Reading an antibody interface with a YpeB-like protein, one change at a time

The target is the Peptidase YpeB-like protein from Permianibacter aggregans, possibly just one domain of it: MVVYMRSVLLTWLLLCGGPAYSWSAPEPLHAAQQRTITESQAASAALRAVPGKVLGVQKIQNGERVLYKVKILTDDGRVRIVTVDGSTGNVLSR

The starting binder is an antibody Fv: VH: EVQLVESGGGLVQPGGSLRLSCAASGFTFSDYEMSWVRQAPGKGLEWVSLILKDSSAYYADSVKGRFIISRDNSKNTLYLQMNSLRAEDTAVYYCARFDFVKGFEVWGQGTTVTVSS VL: DIQLTQSPSFLSASVGDRVTITCRASQGIDDDLAWYQQKPGKAPKLLIYGASNLESGVPSRFSGSGSGTEFKLTISSLQPEDFATYYCQQLSETITLTFGQGTRLEIK

In silico complex, binder last:
């Protein structure tokens, strides 16, 4: 069996309650995006506010501020735009 | 270089059928939504159909029930099956790559469909 | 359904003129509007997306503005290659996609 796995990821796995599930959560929030979150993180934040199918993500750079516009196809056939703060991951508008 | 090449246009009688093809190259076809847009002689652009990455299909009311959009990702090819054709379906049919942020980014040269007795 | 109405439908102008084309949506579409240029015998070409963002390779004399229900395409100093038909297109609210009826711009 392989034992020299990444110990940093294992530490996160333990905090998330189960080795099998912690796998997907910690990485996107911390790495090279100390100042900005990824498009994937923005899409996940938007989906929590507005469930549906992600159609696209537009990154908007205003100087040092980054915003994400996430387009979501909802179950009723509407296309919603969710704006996400690129530094915090907070949903700013629905 | 990104290219879309339509084929399969021609002359057909009212009530007939025709299948259009669009060969895609220069990009990862399965990563993109694809669409058909048509233009009747001397008229404006009319959206016809959209197919999502997961093959979910959507249609303009004018063609719903008569036209079927499909894709074959293994062949990098988009299709439009046109049934029960009418004179008002006469147009140049464009294949286009679609993006929900930008719109119709890439267009083919078009293929002409003429529905006439 | 969202309807897009362009005005004017036809415009005659001289090289060097500043021209403005308007697109009005039947309901609010935020900034989800694209502009296309089509020359005779050619496929359309994307100029502007998101109401105001220039597509790569589009000359800076083209600009877009507006939000909600009223949008404008402006050409600051018309060039001979700009004589074409221009279309707006909405990207919003429903999965259905619609174009404006077009504005044909010709040399005076």
């Amino acid at each position: 069996m392989v034992v020299y796995m990444r110990s940093v990821l294992l530490t996160w796995l333990l905090l998330c309650g189960g080795p099998a599930y912690s796998w997907s959560a910690p990485e996107p929030l911390h790495a090279a995006q100390q100042r900005t979150i990824t498009e994937s993180q923005a899409a996940s934040a938007a989906l929590r506010a507005v469930p549906g199918k992600v159609l696209g993500v537009q990154k908007i750079q205003n100087g040092e501020r980054v915003l994400y516009k996430v387009k979501i196809l909802t179950d009723d056939g509407r296309v919603r735009i969710v704006t996400v703060d690129g530094s915090t991951g907070n949903v700013l508008s629905r | 270089e990104v290219q879309l090449v339509e084929s399969g246009g021609g002359l057909v009688q009212p009530g007939g059928s025709l299948r259009l093809s669009c060969a895609a190259s220069g990009f990862t076809f399965s990563d993109y939504e694809m669409s058909w847009v048509r233009q009747a002689p001397g008229k404006g652009l009319e959206w016809v159909s959209l197919i999502l990455k997961d093959s979910s299909a959507y249609y303009a009311d004018s063609v719903k029930g008569r036209f079927i959009i499909s894709r074959d990702n293994s062949k990098n090819t988009l299709y439009l099956q046109m049934n029960s054709l009418r004179a008002e379906d006469t147009a140049v049919y464009y294949c286009a790559r679609f993006d929900f942020v930008k719109g119709f980014e890439v267009w083919g040269q078009g293929t002409t469909v003429t529905v006439s007795s | 359904d969202i309807q897009l109405t362009q005005s004017p439908s036809f415009l005659s102008a001289s090289v060097g003129d500043r021209v403005t084309i308007t697109c009005r949506a039947s309901q609010g579409i935020d900034d989800d509007l694209a502009w296309y240029q089509q020359k005779p015998g050619k496929a359309p070409k994307l100029l502007i997306y998101g109401a105001s963002n220039l597509e790569s390779g589009v000359p800076s004399r083209f600009s877009g503005s507006g939000s909600g229900t009223e949008f404008k395409l402006t050409i600051s100093s018309l060039q001979p290659e700009d004589f074409a038909t221009y279309y707006c297109q909405q990207l919003s609210e429903t999965i259905t996609l619609t174009f404006g009826q077009g504005t044909r711009l010709e040399i005076k």

The site lies on the target's strands, where the positively charged K53, K69, K71, R78 and R80 surround hydrophobic residues such as L55, L73 and V79. Binder residues always carry VH or VL here, and residues without that prefix belong to the target. Numbering runs sequentially along each chain and follows no antibody scheme.

At the start, VH D54 forms a salt bridge with K53, VL D31 with K69, VL D32 with K71, and VL E93 with R78. VH F100 rests on L55, VH V101 on Q58, and VL I95 on L73. Hydrogen bonds involving the backbone link VH F100 and VL L91 to K71, and VL E93 to V79.

Every structure and every effect we discuss comes from comparing computer predictions of the complex, and none has been measured. Each round alters the working design, meaning the best one so far, and is judged against it.

We begin with VH D54→F in CDR-H2, replacing the aspartate that pairs with K53. The result is a predicted loss, and the variant cannot be placed on the target with confidence. Phenylalanine has no charge to offer a lysine, so the missing salt bridge is a likely cause, though the added bulk may contribute. We keep the starting design.

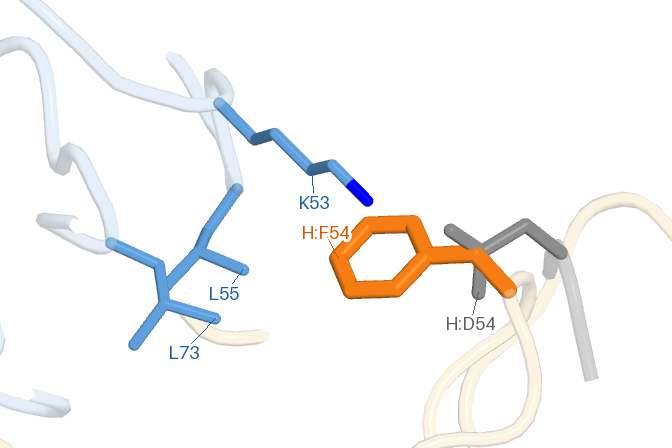
VH D54→F beside target K53, L55 and L73, with the old side chain in gray, the new one in orange and the target's residues in blue. Throughout, dashed lines are the polar contacts of just the one model drawn; the description keeps to bonds found in a majority of the models.

Round two combines VH D54→G with VH V101→I in CDR-H3, changing the partners of K53 and Q58. This variant is predicted to bind worse, again without a reliable pose, and is dropped. Glycine adds no bulk, so the missing carboxylate is the natural suspect, but we cannot separate its effect from the isoleucine's.

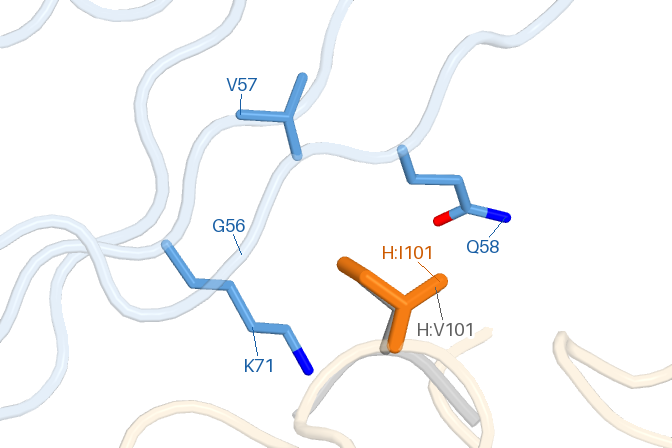
VH V101→I near target G56, V57, Q58 and K71.

Next come VH V101→Q, at the Q58 contact, and VL E93→I, at the CDR-L3 residue that pairs with R78 and bonds to the backbone of V79. The pair is predicted to be tolerated, with no real change. The glutamine still lies against Q58, and the isoleucine gives up the salt bridge but keeps the backbone bond, which needs no particular side chain. Meanwhile VH Y58 settles on L73 and VL I95 gains a backbone bond to G77, perhaps offsetting the lost charge pair. The starting design stays.

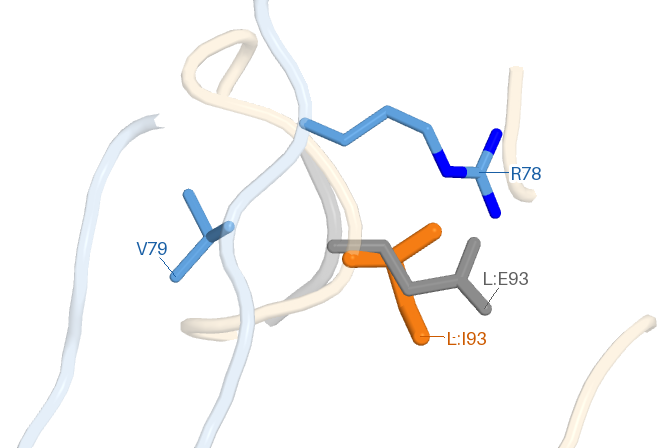
VL E93→I beside target R78 and V79.

Round four makes a single substitution in CDR-H3, VH G103→D, where the glycine has no lasting contact with the target. It is predicted to boost binding. The aspartate makes no steady contact either, but VL I95 now packs against V79, while VL L91 loses its hydrogen bond to K71. Replacing a flexible glycine may steady the loop, and a negative charge may suit this basic site from a distance, though the contacts settle neither idea. This becomes the working design.

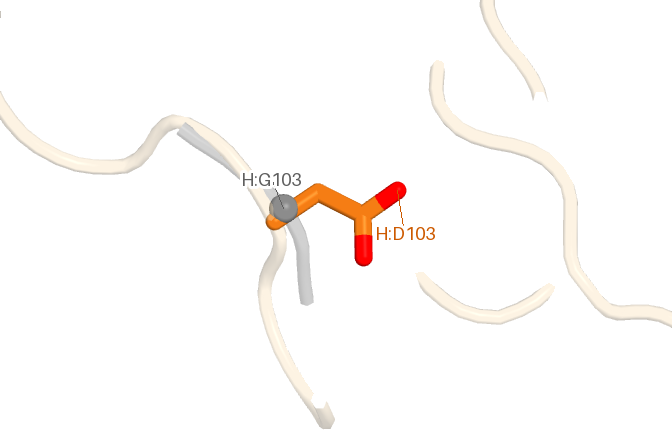
VH G103→D, with no target residue close enough to be drawn.

Now we try VH V101→L together with VL T94→W. The valine sits on Q58, and the threonine only grazes G77 and R78. The outcome is a large predicted loss. Leucine keeps the Q58 contact and tryptophan lies against G77 and R78, so on paper the packing has grown. A larger side chain may strain the fit around it, but we cannot say which substitution is responsible, and we keep neither.

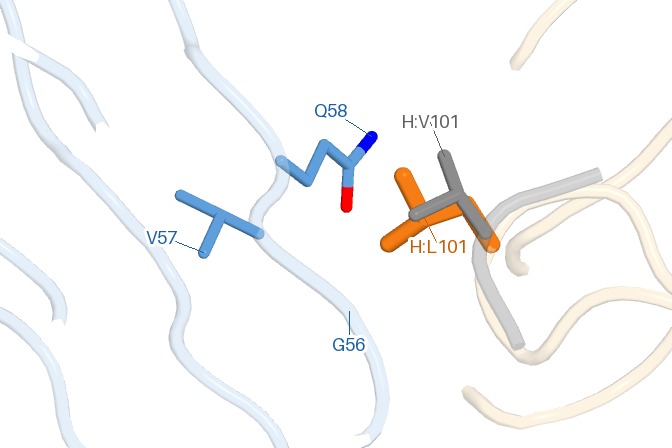
VH V101→L near target G56, V57 and Q58.

Round six changes that Q58 contact on its own, with VH V101→R. This is computed to be strongly unfavorable, so valine stays. The arginine still reaches Q58, and VH F100 gains packing against K71, so no missing contact explains the result. Since the polar but neutral glutamine was tolerated here, albeit alongside another substitution, a plausible reading is that a long, positively charged side chain is unwelcome near the target's lysines.

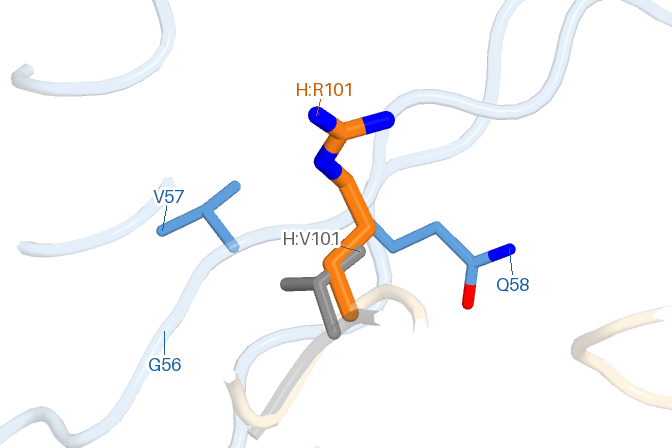
VH V101→R near target G56, V57 and Q58.

Further along CDR-H3, VH F104→R replaces an aromatic residue that has no regular contact with the target. The variant is predicted to bind far worse and is set aside. The arginine finds no partner on the target. VL I95 regains packing on L73, which had lapsed in the working design, but a salt bridge that design has between VL D30 and K69 disappears. A phenylalanine at the base of this loop commonly helps VH pack against VL, so the damage may come from disturbing that support, from the added positive charge, or from both.

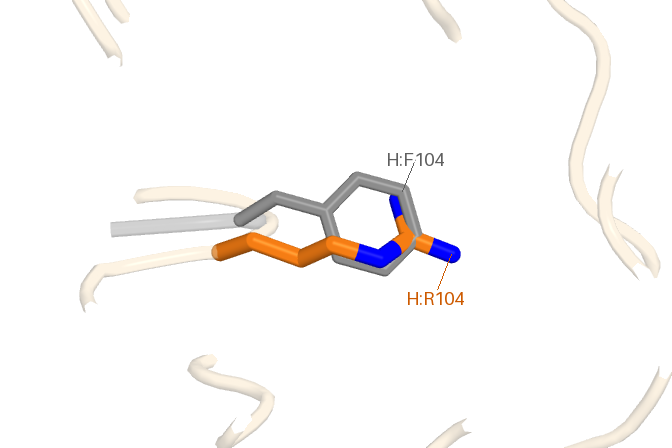
VH F104→R, with no target residue near enough to show.

Round eight moves to CDR-L2 for VL S52→D, where the serine stands clear of the target. Predicted binding is essentially unchanged. The aspartate also stands clear, which suggests that extra negative charge does not help simply by being somewhere on the binder. We leave it out.

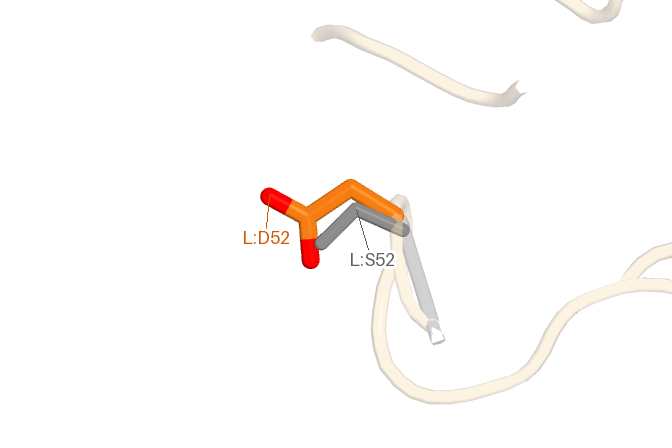
VL S52→D, with no target residue within drawing range.

Back in CDR-H2, we make VH S55→G and VH S56→D, at two serines with no steady hold on the target. Together they are predicted to be advantageous. VH D56 forms a salt bridge with K53, joining VH D54 on that lysine, and VL I95 packs on L73 again. The glycine makes no stable contact, though it may help the loop turn. The new charge pair is an attractive explanation, but the substitutions arrive together and share the credit. Both enter the working design.

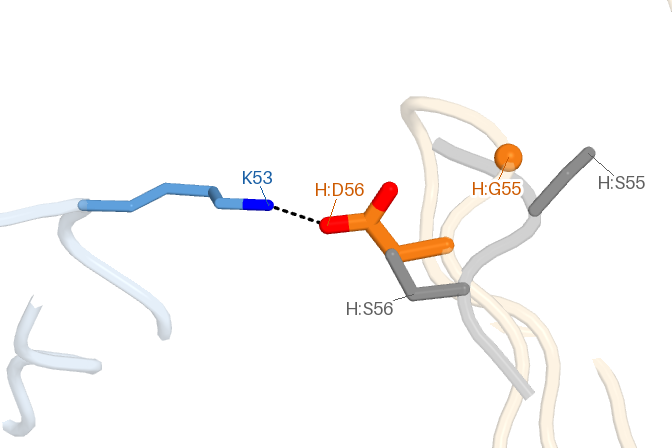
VH S56→D and VH S55→G near target K53.

Round ten pairs VH F98→Y with VH K102→Y, two CDR-H3 positions that do not consistently touch the target. Here we get a predicted gain. Neither tyrosine becomes a steady contact, but VH V101, which lies between them in the sequence, now also packs against G56. The loop may be seated a little differently, and shedding a lysine may ease repulsion from the site. We carry both forward without knowing which matters more.

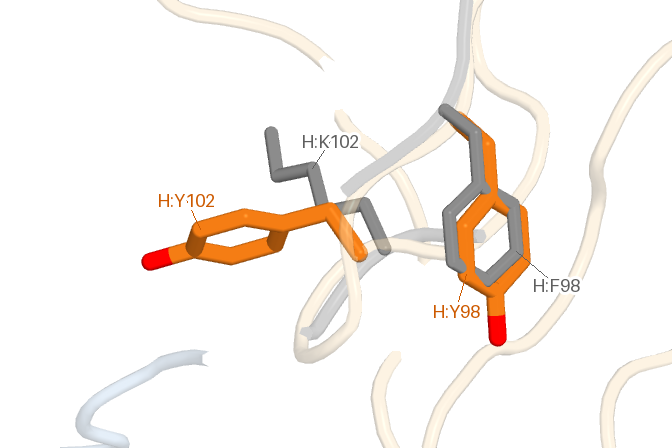
VH F98→Y and VH K102→Y, with no target residue close enough to appear.

We then try VH D54→N and VH Y58→T. The aspartate pairs with K53, and the tyrosine brushes L73. The combination is predicted to be severely damaging, leaves the pose uncertain, and is discarded. Asparagine has nearly the shape of aspartate without the charge, so this fits the idea that VH position 54 needs its carboxylate even with VH D56 nearby. Losing the tyrosine ring could also be costly.

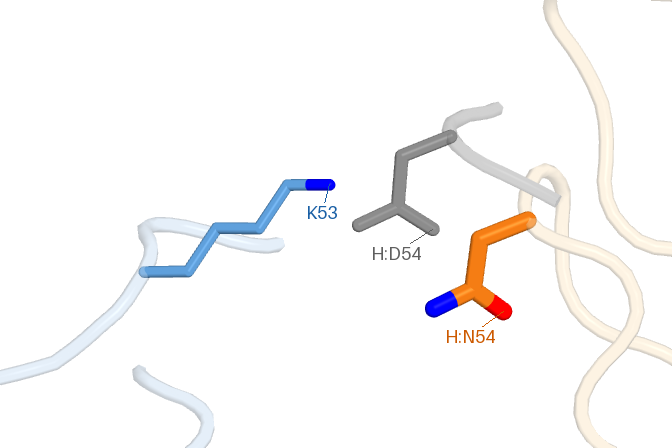
VH D54→N beside target K53.

Round twelve brings VH L52→Y, at a leucine lightly touching K53 and L73, and VL D31→P, at the CDR-L1 aspartate paired with K69. These are predicted to diminish binding sharply, and no trustworthy arrangement of the complex emerges. Tyrosine may crowd the space near K53, while proline removes a charge and restricts the backbone. Either could be enough, and the working design stands.

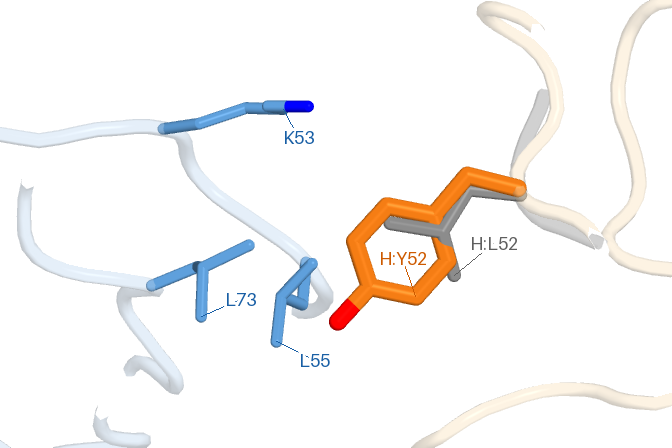
VH L52→Y near target K53, L55 and L73, with the variant laid onto the earlier design's pose.

VH L52→Y appears again, now with VL E93→D. In the working design, that glutamate pairs with both R78 and R80 and keeps its backbone bond to V79. This too is a large predicted loss with no dependable pose, and we do not keep it. Aspartate is shorter and might reach the arginines poorly, but a variant with isoleucine here was tolerated earlier. Suspicion therefore leans toward the tyrosine common to these two rounds, although it is never tested alone.

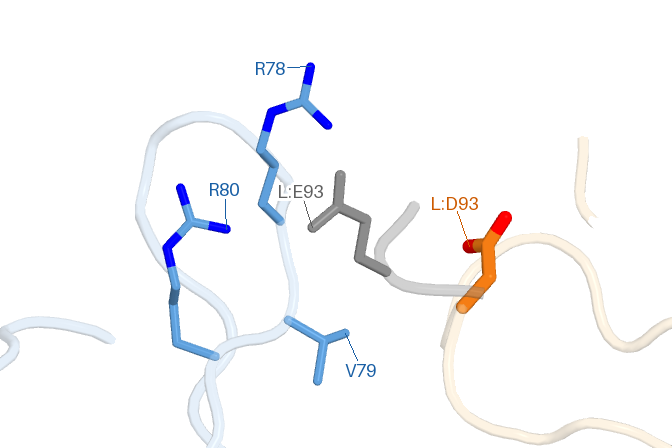
VL E93→D near target R78, V79 and R80, with the variant superimposed on the earlier design's pose.

Round fourteen is VH D56→E, lengthening a side chain that pairs with K53. The variant is predicted to bind worse, even though glutamate keeps the salt bridge. The contacts do not reveal why. Perhaps the shorter, less flexible aspartate holds its charge in a better position, and it remains in place.

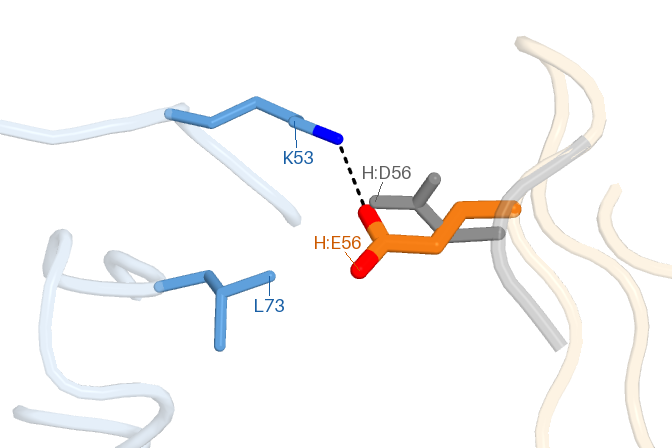
VH D56→E near target K53 and L73.

On the light chain we now make VL D31→E, at the partner of K69, and VL T94→E, at the threonine skimming G77 and R78. The pair is computed to be highly unfavorable. Yet VL E31 keeps the bridge to K69, and VL E94 adds one to R78, so the charge pairs alone would mislead us. The longer side chains may fit awkwardly, or VL E94 may compete with VL E93 for the arginine. Neither is adopted.

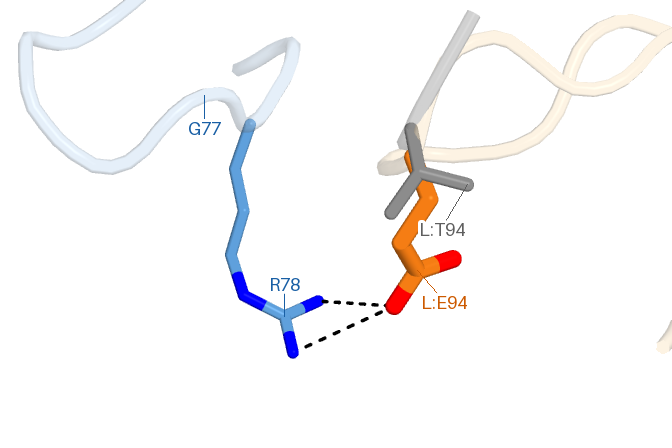
VL T94→E beside target G77 and R78.

Round sixteen combines VH Y58→L, at the light contact with L73, and VH F100→W, at the ring that lies on L55 and whose residue also hydrogen-bonds to K71. Predicted binding falls steeply, and the binder's placement becomes unreliable. Tryptophan may be too large for the space phenylalanine fills. However, this is also another variant that fares badly after losing VH Y58, so the blame stays shared and both original residues remain.

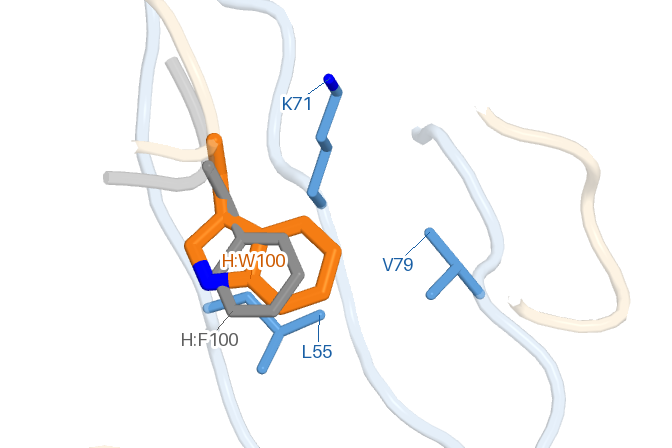
VH F100→W among target L55, K71 and V79.

Round seventeen makes VH Y102→K, restoring the lysine at a position with no steady contact, and VL S92→G, at a serine just brushing V79. The predicted effect is neutral. The lysine stays out of steady contact and the glycine still only brushes V79, while VL L91 gains packing on V79 and VL E93 loses its bridge to R78. This hints that VH Y102 is dispensable, though the glycine could be masking a cost. The working design is unchanged.

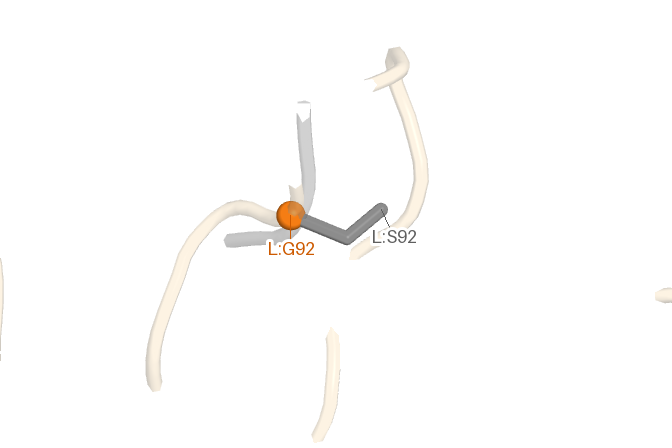
VL S92→G, with no target residue near enough to be drawn.

The best design overall is therefore the one from round ten: VH: EVQLVESGGGLVQPGGSLRLSCAASGFTFSDYEMSWVRQAPGKGLEWVSLILKDGDAYYADSVKGRFIISRDNSKNTLYLQMNSLRAEDTAVYYCARYDFVYDFEVWGQGTTVTVSS VL: DIQLTQSPSFLSASVGDRVTITCRASQGIDDDLAWYQQKPGKAPKLLIYGASNLESGVPSRFSGSGSGTEFKLTISSLQPEDFATYYCQQLSETITLTFGQGTRLEIK

It carries VH S55→G, VH S56→D, VH F98→Y, VH K102→Y and VH G103→D, with the light chain unchanged. It is predicted to bind far better than the start, and its interface is modelled with confidence. Of the new residues, only VH D56 makes a steady contact with the target.

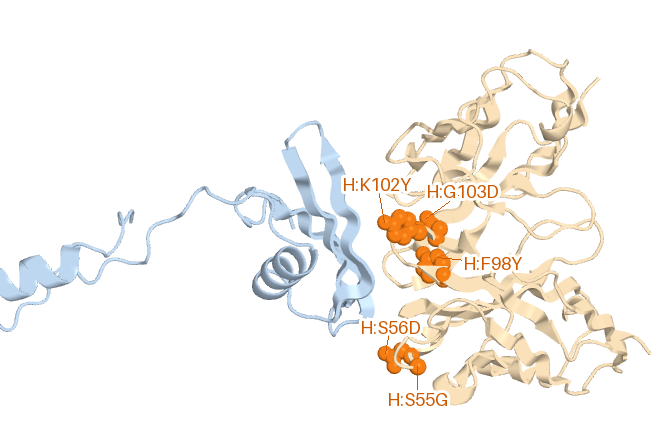
The whole final complex, with the target in pale blue, the binder in pale orange and the side chains that differ from the start as orange spheres.

So what does this target want? The predictions favor acidic side chains placed to meet its basic ones: aspartates at VH 54 and VH 56 for K53, at VL 31 for K69 and at VL 32 for K71. Glutamate at VL 93 serves R78 and R80, though its charge appears more negotiable, and its backbone bonds to V79. Between these charges, the favored design packs VH F100 on L55, VH V101 along G56, V57 and Q58, and VL I95 on L73 and V79. Behind the interface, the predictions favor aspartate at VH 103 and phenylalanine at VH 104.

They argue against removing the acid at VH 54, lengthening the one at VH 56, or putting arginine at VH 101 or VH 104. With less certainty, since these changes come only in pairs, they also discourage larger residues at VH 52, VH 100 and VL 94, and replacing VH Y58 or VL D31. Above all, the predictions favor a charge or a packing group that fits its position, since an added contact can accompany weaker computed binding.